Mutating a nanobody against a Pantoea LprI-like protein

The target is the lysozyme inhibitor LprI-like N-terminal domain-containing protein from Pantoea.

Target sequence: MKKGIIVFLFFGVLQNYANAQDVCGKAVNDGEVFSCFNSAKQAAEKTLNEEYIAAKNRIAAEYSASPADLQSYTSTLTESQRGWLKYRDGQCNLESFMAEKGTVTYDTLKDKCVARVDLERVEQLKAIPYE

Starting nanobody, numbered sequentially rather than by an antibody scheme: QVKLEESGGGLVQAGGSLRLSCAASGSTSSILAMGWFRQAPGKEREFVADIAWSSDKAYYADSVKGRFTIYRDNYKNTVYLQMNSLKPEDTAVYYCNAALSLSFEEYWGQGTQVTVSS

In silico complex, binder last:
Amino acid sequence: MKKGIIVFLFFGVLQNYANAQDVCGKAVNDGEVFSCFNSAKQAAEKTLNEEYIAAKNRIAAEYSASPADLQSYTSTLTESQRGWLKYRDGQCNLESFMAEKGTVTYDTLKDKCVARVDLERVEQLKAIPYE
Amino acid sequence: QVKLEESGGGLVQAGGSLRLSCAASGSTSSILAMGWFRQAPGKEREFVADIAWSSDKAYYADSVKGRFTIYRDNYKNTVYLQMNSLKPEDTAVYYCNAALSLSFEEYWGQGTQVTVSS
């Protein structure tokens, strides 16, 4: 039985991964910042898409003897992913809200948000199927 | 929108081979994976195989491993299922499936009949 709250892991990494996760901290101008986050978004989307397919195939392996459960679990994952996509779009609109559309700042904020939310979803997908 | 067209089904004797094809048309640049399911009369639809578009990694149901091979044409939006050492229990309607990256929608073909006689 695993609790979703692991205080030791939180304290065990006292340097907060958020500080270590600024992958674009070396960019020195707006163009370099945009290019960096656009590349991070593209990489995150590739990782997300690969993990989604991997998760579907782990379900297929686990439920190979139970076609009804295989179909039901896979359908549930697909609906969950589509709902998550709507969440991501809304969230990233919120995070870019204060920037003017059509500017480098707006696009950078959107890409930064998408990259982060995609990688958070990747971790959720890696846990599928649940025991 | 993606449209899927299956072909290559038919009647074959046990131990024989068939190759199924599924051609995707429409908004195909966002395909994540394509694959095959099958449904025998009175049974539920079951997974057969799929292939991830970016990695070309293939996955198979246990019942077809070693006998079926899924692969795709790099220059077409087409997936193939080579079916060897066919058994009467492989008799089913085979459905092509595609999943998309932008919407995570899934599309299905109309199916192609495979009949394996003793």

All structures and binding changes described here are computed predictions, not experimental observations.

1. What does p.Phe104Asp do to the binder's CDR3 loop, where Phe104 rests against target Tyr52 and Gln81? Predicted affinity falls, so the starting design remains the reference, the design on which the next step builds. The variant has no reliable binding pose. A short, charged aspartate probably cannot replace the broad packing surface of an aromatic ring.

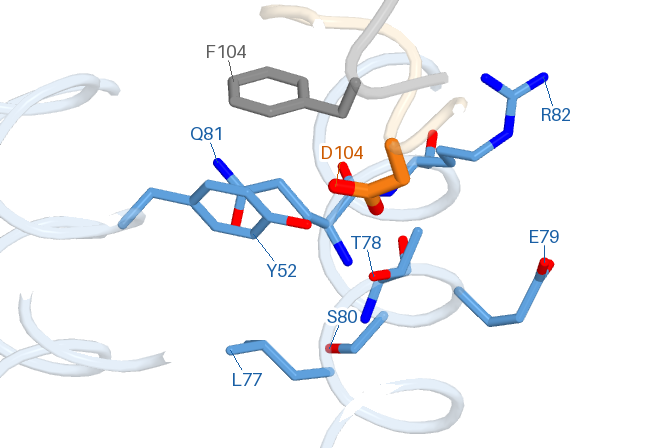
The p.Phe104Asp variant is overlaid on the reference pose near target Tyr52, Gln81 and Arg82, with the old side chain gray, the new one orange and target residues blue. Here and below, any dashes link polar atoms that lie close in one sampled model; the discussion ignores those that don't recur across predictions.

2. How does p.Ala52Gly/p.Glu106His fare, given that binder Ala52 grazes target Ile53, while binder Glu106 forms a salt bridge with target Lys56 and a hydrogen bond to Thr78? The predicted effect is negative, and the reference stands. The new contacts are uncertain. Histidine lacks the negative charge that pairs with lysine, a plausible cause, although the two mutations are not tested separately.

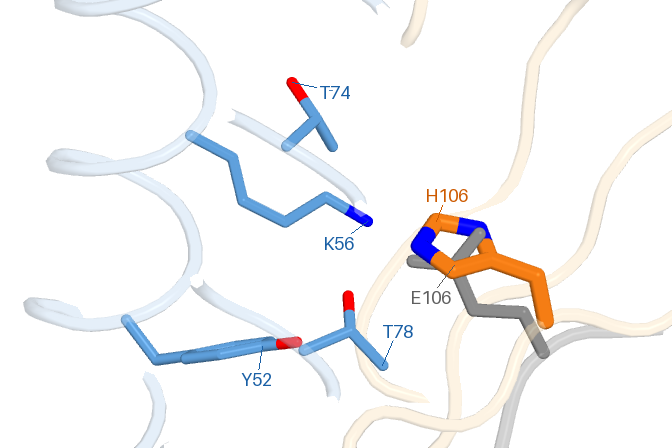
The p.Glu106His mutation is overlaid on the reference pose beside target Lys56 and Thr78.

3. What follows from p.Ala99Pro, at a CDR3 alanine that only brushes target Lys56? Predicted affinity rises, and the variant becomes the reference. Pro99 lightly touches target Ile53 and Lys56, while binder Glu105 stops packing against target Arg82. These contacts do not explain the gain; a change in the loop's preferred shape is one possibility.

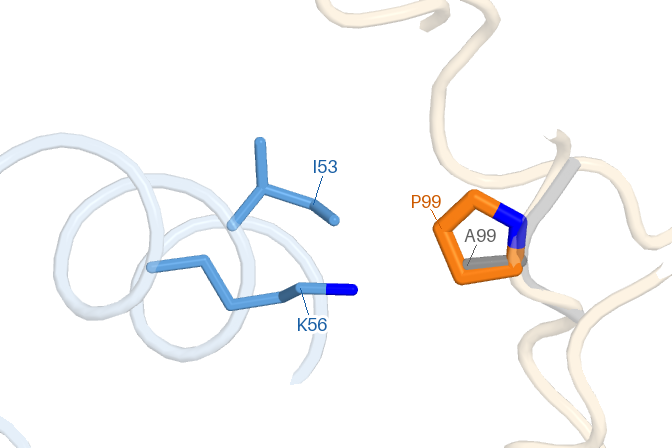
The p.Ala99Pro mutation is shown with target Ile53 and Lys56.

4. What happens with p.Tyr59Gly in CDR2, where the tyrosine lies against target Asn57? Predicted affinity falls sharply, and the reference keeps Tyr59. No dependable pose emerges. Glycine has no side chain to cover this part of the target helix and may also loosen the binder's backbone.

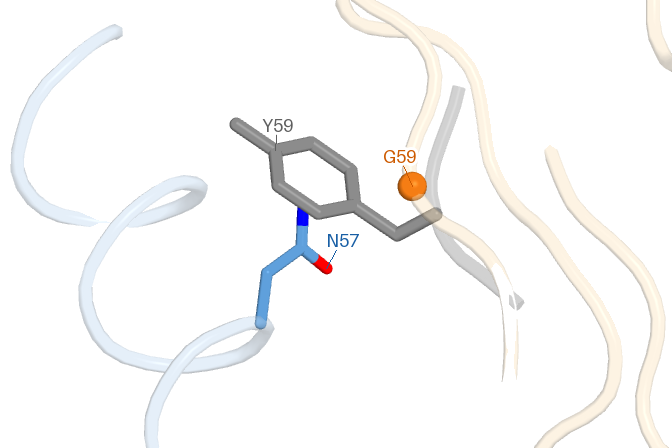
The p.Tyr59Gly mutation appears beside target Asn57.

5. Binder Ala52 grazes target Ile53, binder Tyr59 meets target Asn57, and binder Phe104 leans on target Tyr52 and Gln81, so what does p.Ala52Trp/p.Tyr59Arg/p.Phe104Tyr do? The predicted effect is strongly negative, and the combination is dropped. The binder cannot be placed with confidence. Crowding by tryptophan or loss of the ring at position 59 could be responsible, but this step isolates none of the three mutations.

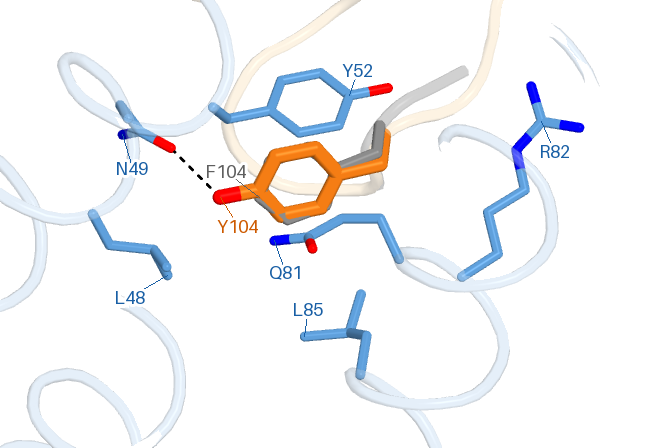
The p.Phe104Tyr mutation is shown among target Asn49, Tyr52, Gln81 and Leu85.

6. What about p.Tyr59His/p.Phe104Glu, which replaces the tyrosine on target Asn57 and the phenylalanine on target Tyr52 and Gln81? Predicted affinity falls steeply, leaving the reference unchanged. There is no trustworthy pose to inspect. Glutamate may share aspartate's drawback from step 1, putting charge where a ring packs, and the smaller histidine may add to the loss.

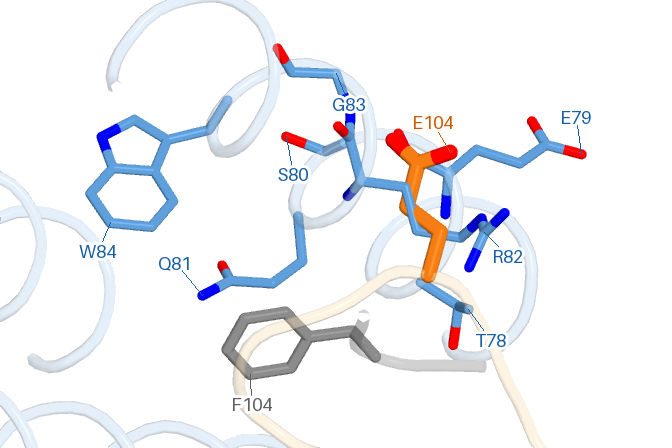
The p.Phe104Glu mutation is superimposed on the reference pose near target Thr78, Gln81 and Arg82.

7. How does the binder respond to p.Ala33Glu in CDR1, where alanine sits against target Ile53? The predicted effect is negative, so Ala33 stays. Glu33 packs against and hydrogen-bonds to target Tyr52 and forms a salt bridge with Lys56, but the binder adopts a different pose. The longer, charged side chain may not fit the original arrangement, and attractive new bonds need not improve the interface as a whole.

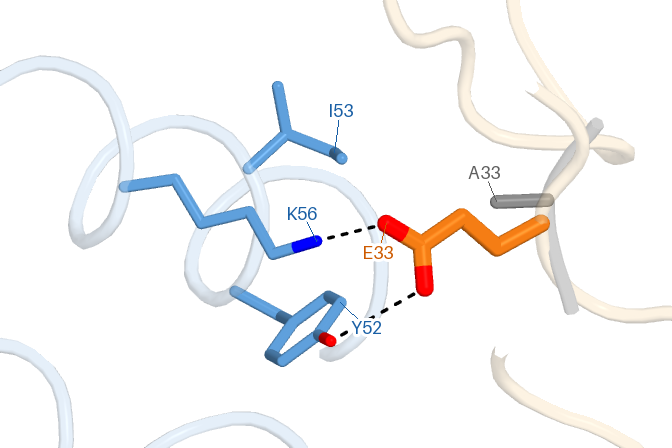
The p.Ala33Glu mutation is shown with target Tyr52, Ile53 and Lys56, with the old binder overlaid on the new pose.

8. What comes of reversing a CDR2 charge with p.Asp50Arg, where aspartate hydrogen-bonds to target Asn57? Predicted affinity rises, making this the new reference. Arg50 also hydrogen-bonds to Asn57 and additionally packs against target Lys56. Elsewhere, binder Phe47 gains packing with target Leu70, and binder Ser54 loses a hydrogen bond to target Glu50. Since arginine and lysine are both positive, the benefit more likely comes from longer reach and packing than from local charge.

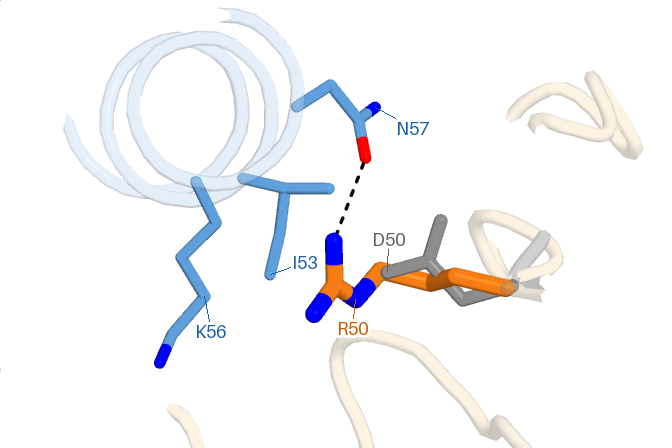
The p.Asp50Arg mutation appears with target Ile53, Lys56 and Asn57.

9. What does p.Leu32Tyr do where the CDR1 leucine nestles among target Asn49, Tyr52 and Ile53? It has a large negative predicted effect and is not kept. The variant's placement is uncertain, but a long, rigid ring with a polar tip may fit poorly in a space suited to a compact hydrophobic group.

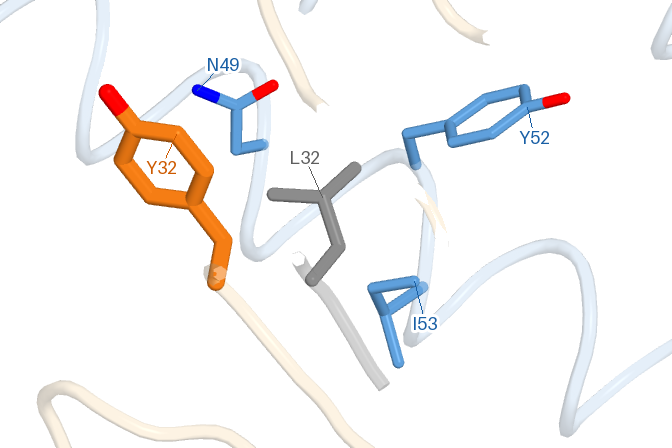
The p.Leu32Tyr mutation is shown among target Asn49, Tyr52 and Ile53.

10. How does p.Tyr59Arg fare alone, now that binder Tyr59 lies against target Asn57, Ala60 and Ala61 and hydrogen-bonds to the Ala61 backbone? Predicted affinity falls far below that of the reference, which is retained. No convincing pose results. As with glycine, the likely problem is the missing aromatic ring, which flexible, charged arginine mimics poorly. This mutation may also account for the loss in step 5.

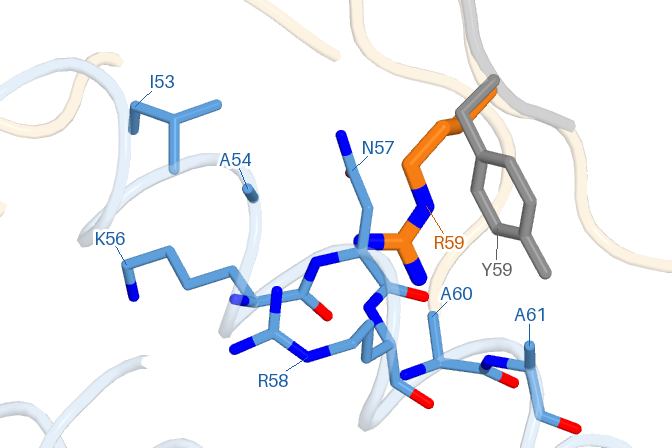
The p.Tyr59Arg variant is overlaid on the reference pose near target Asn57, Ala60 and Ala61.

11. What happens with p.Ser103Thr/p.Phe104Tyr, where binder Ser103 makes a backbone hydrogen bond to target Arg82 and binder Phe104 rests on target Tyr52 and Gln81? The predicted effect is positive, and both mutations enter the reference. Tyr104 preserves the ring's contacts, reaches target Leu85 and hydrogen-bonds to Asn49. Thr103 only skims target Arg82 and Leu85, and binder Tyr59 loses its packing and hydrogen bond with target Ala61. Adding a hydroxyl while keeping the ring plausibly helps, though threonine's share cannot be separated.

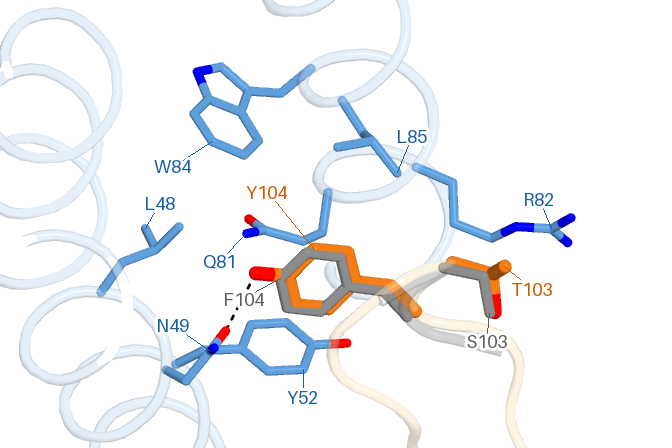
The p.Ser103Thr/p.Phe104Tyr pair appears with target Asn49, Tyr52, Gln81, Arg82 and Leu85.

12. What is the effect of p.Ser101Gly, at a CDR3 serine in marginal contact with target Asn49? Predicted affinity rises, and Gly101 is carried forward. It touches Asn49 just as faintly, so the contacts offer no explanation. Glycine may let the loop take a less strained shape.

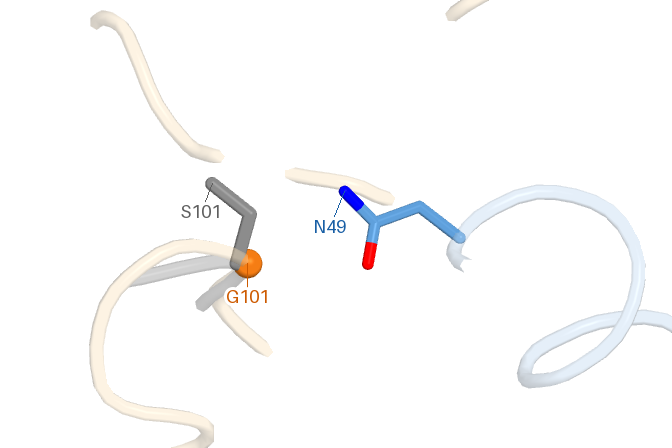
The p.Ser101Gly mutation is shown beside target Asn49.

13. How does p.Leu32Arg fare in place of the leucine packed against target Asn49, Tyr52 and Ile53? The predicted effect is strongly negative, and the reference is unchanged. The new contacts cannot be assigned reliably. Arginine, like tyrosine in step 9, is larger and more polar than leucine, suggesting that this patch has little tolerance for such side chains.

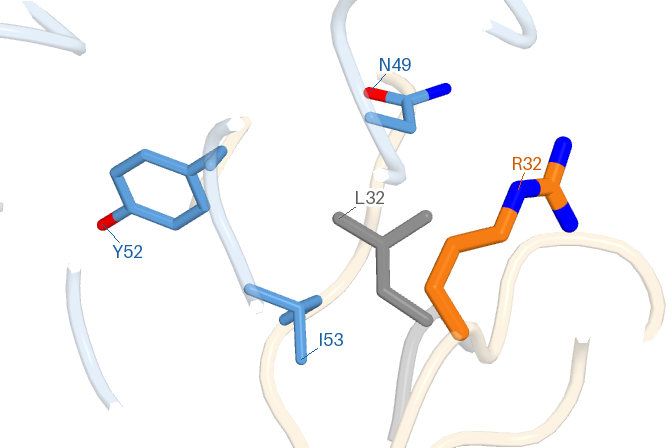
The p.Leu32Arg mutation appears among target Asn49, Tyr52 and Ile53.

14. With binder Leu32 against target Asn49, Tyr52 and Ile53, binder Pro99 now against target Ile53, and binder Leu102 just reaching target Leu85, what does p.Leu32Ile/p.Pro99Ser/p.Leu102Lys do? Predicted affinity rises, and all three join the reference. Ile32 keeps leucine's partners, Ser99 hydrogen-bonds to target Lys56, and Lys102 only brushes Leu85. Binder Glu106 loses its hydrogen bond to target Thr78. Preserved packing plus a new polar contact may explain the gain, but no single mutation can be credited. Proline's rigidity is apparently not essential at position 99.

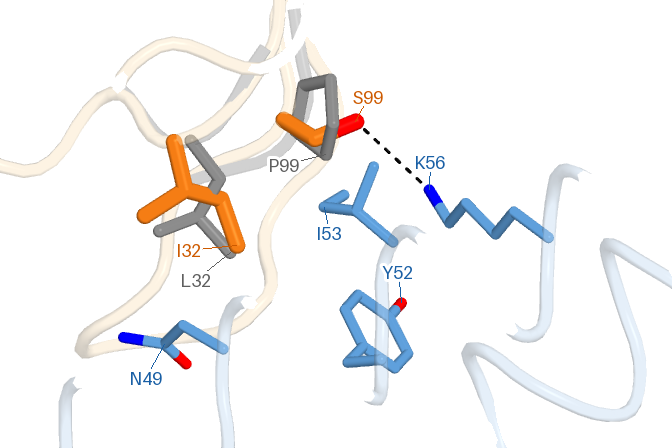
The p.Leu32Ile/p.Pro99Ser mutations are shown with target Asn49, Tyr52, Ile53 and Lys56.

15. What follows from p.Tyr104Gln, where the binder's tyrosine hydrogen-bonds to target Asn49 and lies against Tyr52 and Gln81? Predicted affinity falls sharply, so the reference keeps Tyr104. The variant yields no reliable pose. Glutamine can form hydrogen bonds but, like aspartate and glutamate, has no ring. Because it is neutral, the result suggests that lost aromatic packing is costly here even without added charge.

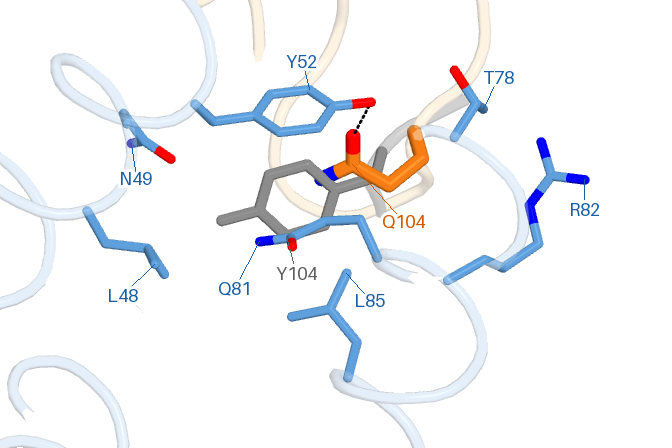
The p.Tyr104Gln mutation appears with target Asn49, Tyr52, Gln81 and Leu85.

The best design overall comes from step 14 and carries p.Leu32Ile/p.Asp50Arg/p.Ala99Ser/p.Ser101Gly/p.Leu102Lys/p.Ser103Thr/p.Phe104Tyr. Its predicted affinity is far above that of the start, and its interface is modelled with confidence.

Final sequence: QVKLEESGGGLVQAGGSLRLSCAASGSTSSIIAMGWFRQAPGKEREFVARIAWSSDKAYYADSVKGRFTIYRDNYKNTVYLQMNSLKPEDTAVYYCNASLGKTYEEYWGQGTQVTVSS

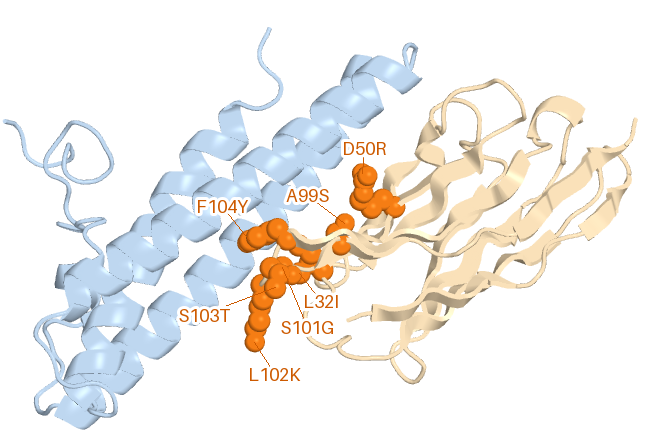
The whole final complex shows the target in pale blue and the binder in pale orange, with side chains that differ from the start as orange spheres.

What does this target want from a binder? The predictions favor close packing along its helical face from Asn49 to Asn57. Binder position 32 suits leucine or isoleucine against target Asn49, Tyr52 and Ile53, with a small alanine next door at 33. Position 104 calls for an aromatic ring on target Tyr52 and Gln81, with tyrosine also bonding to Asn49, and position 59 for a tyrosine on target Asn57.

Around this core, the favored design has binder Arg50 reaching target Lys56 and Asn57, while binder Ser99 and Glu106 give Lys56 a hydrogen bond and a salt bridge. Glycine is preferred to serine at binder position 101. Framework residues Glu44, Glu46 and Phe47, never mutated here, extend the contact over target Ala60, Pro67, Ala68 and Leu70.

The predictions argue against large polar side chains at binder position 32, glutamate at 33, replacing Tyr59 and removing the ring at 104. Less certainly, they also disfavor giving up the negative charge at 106.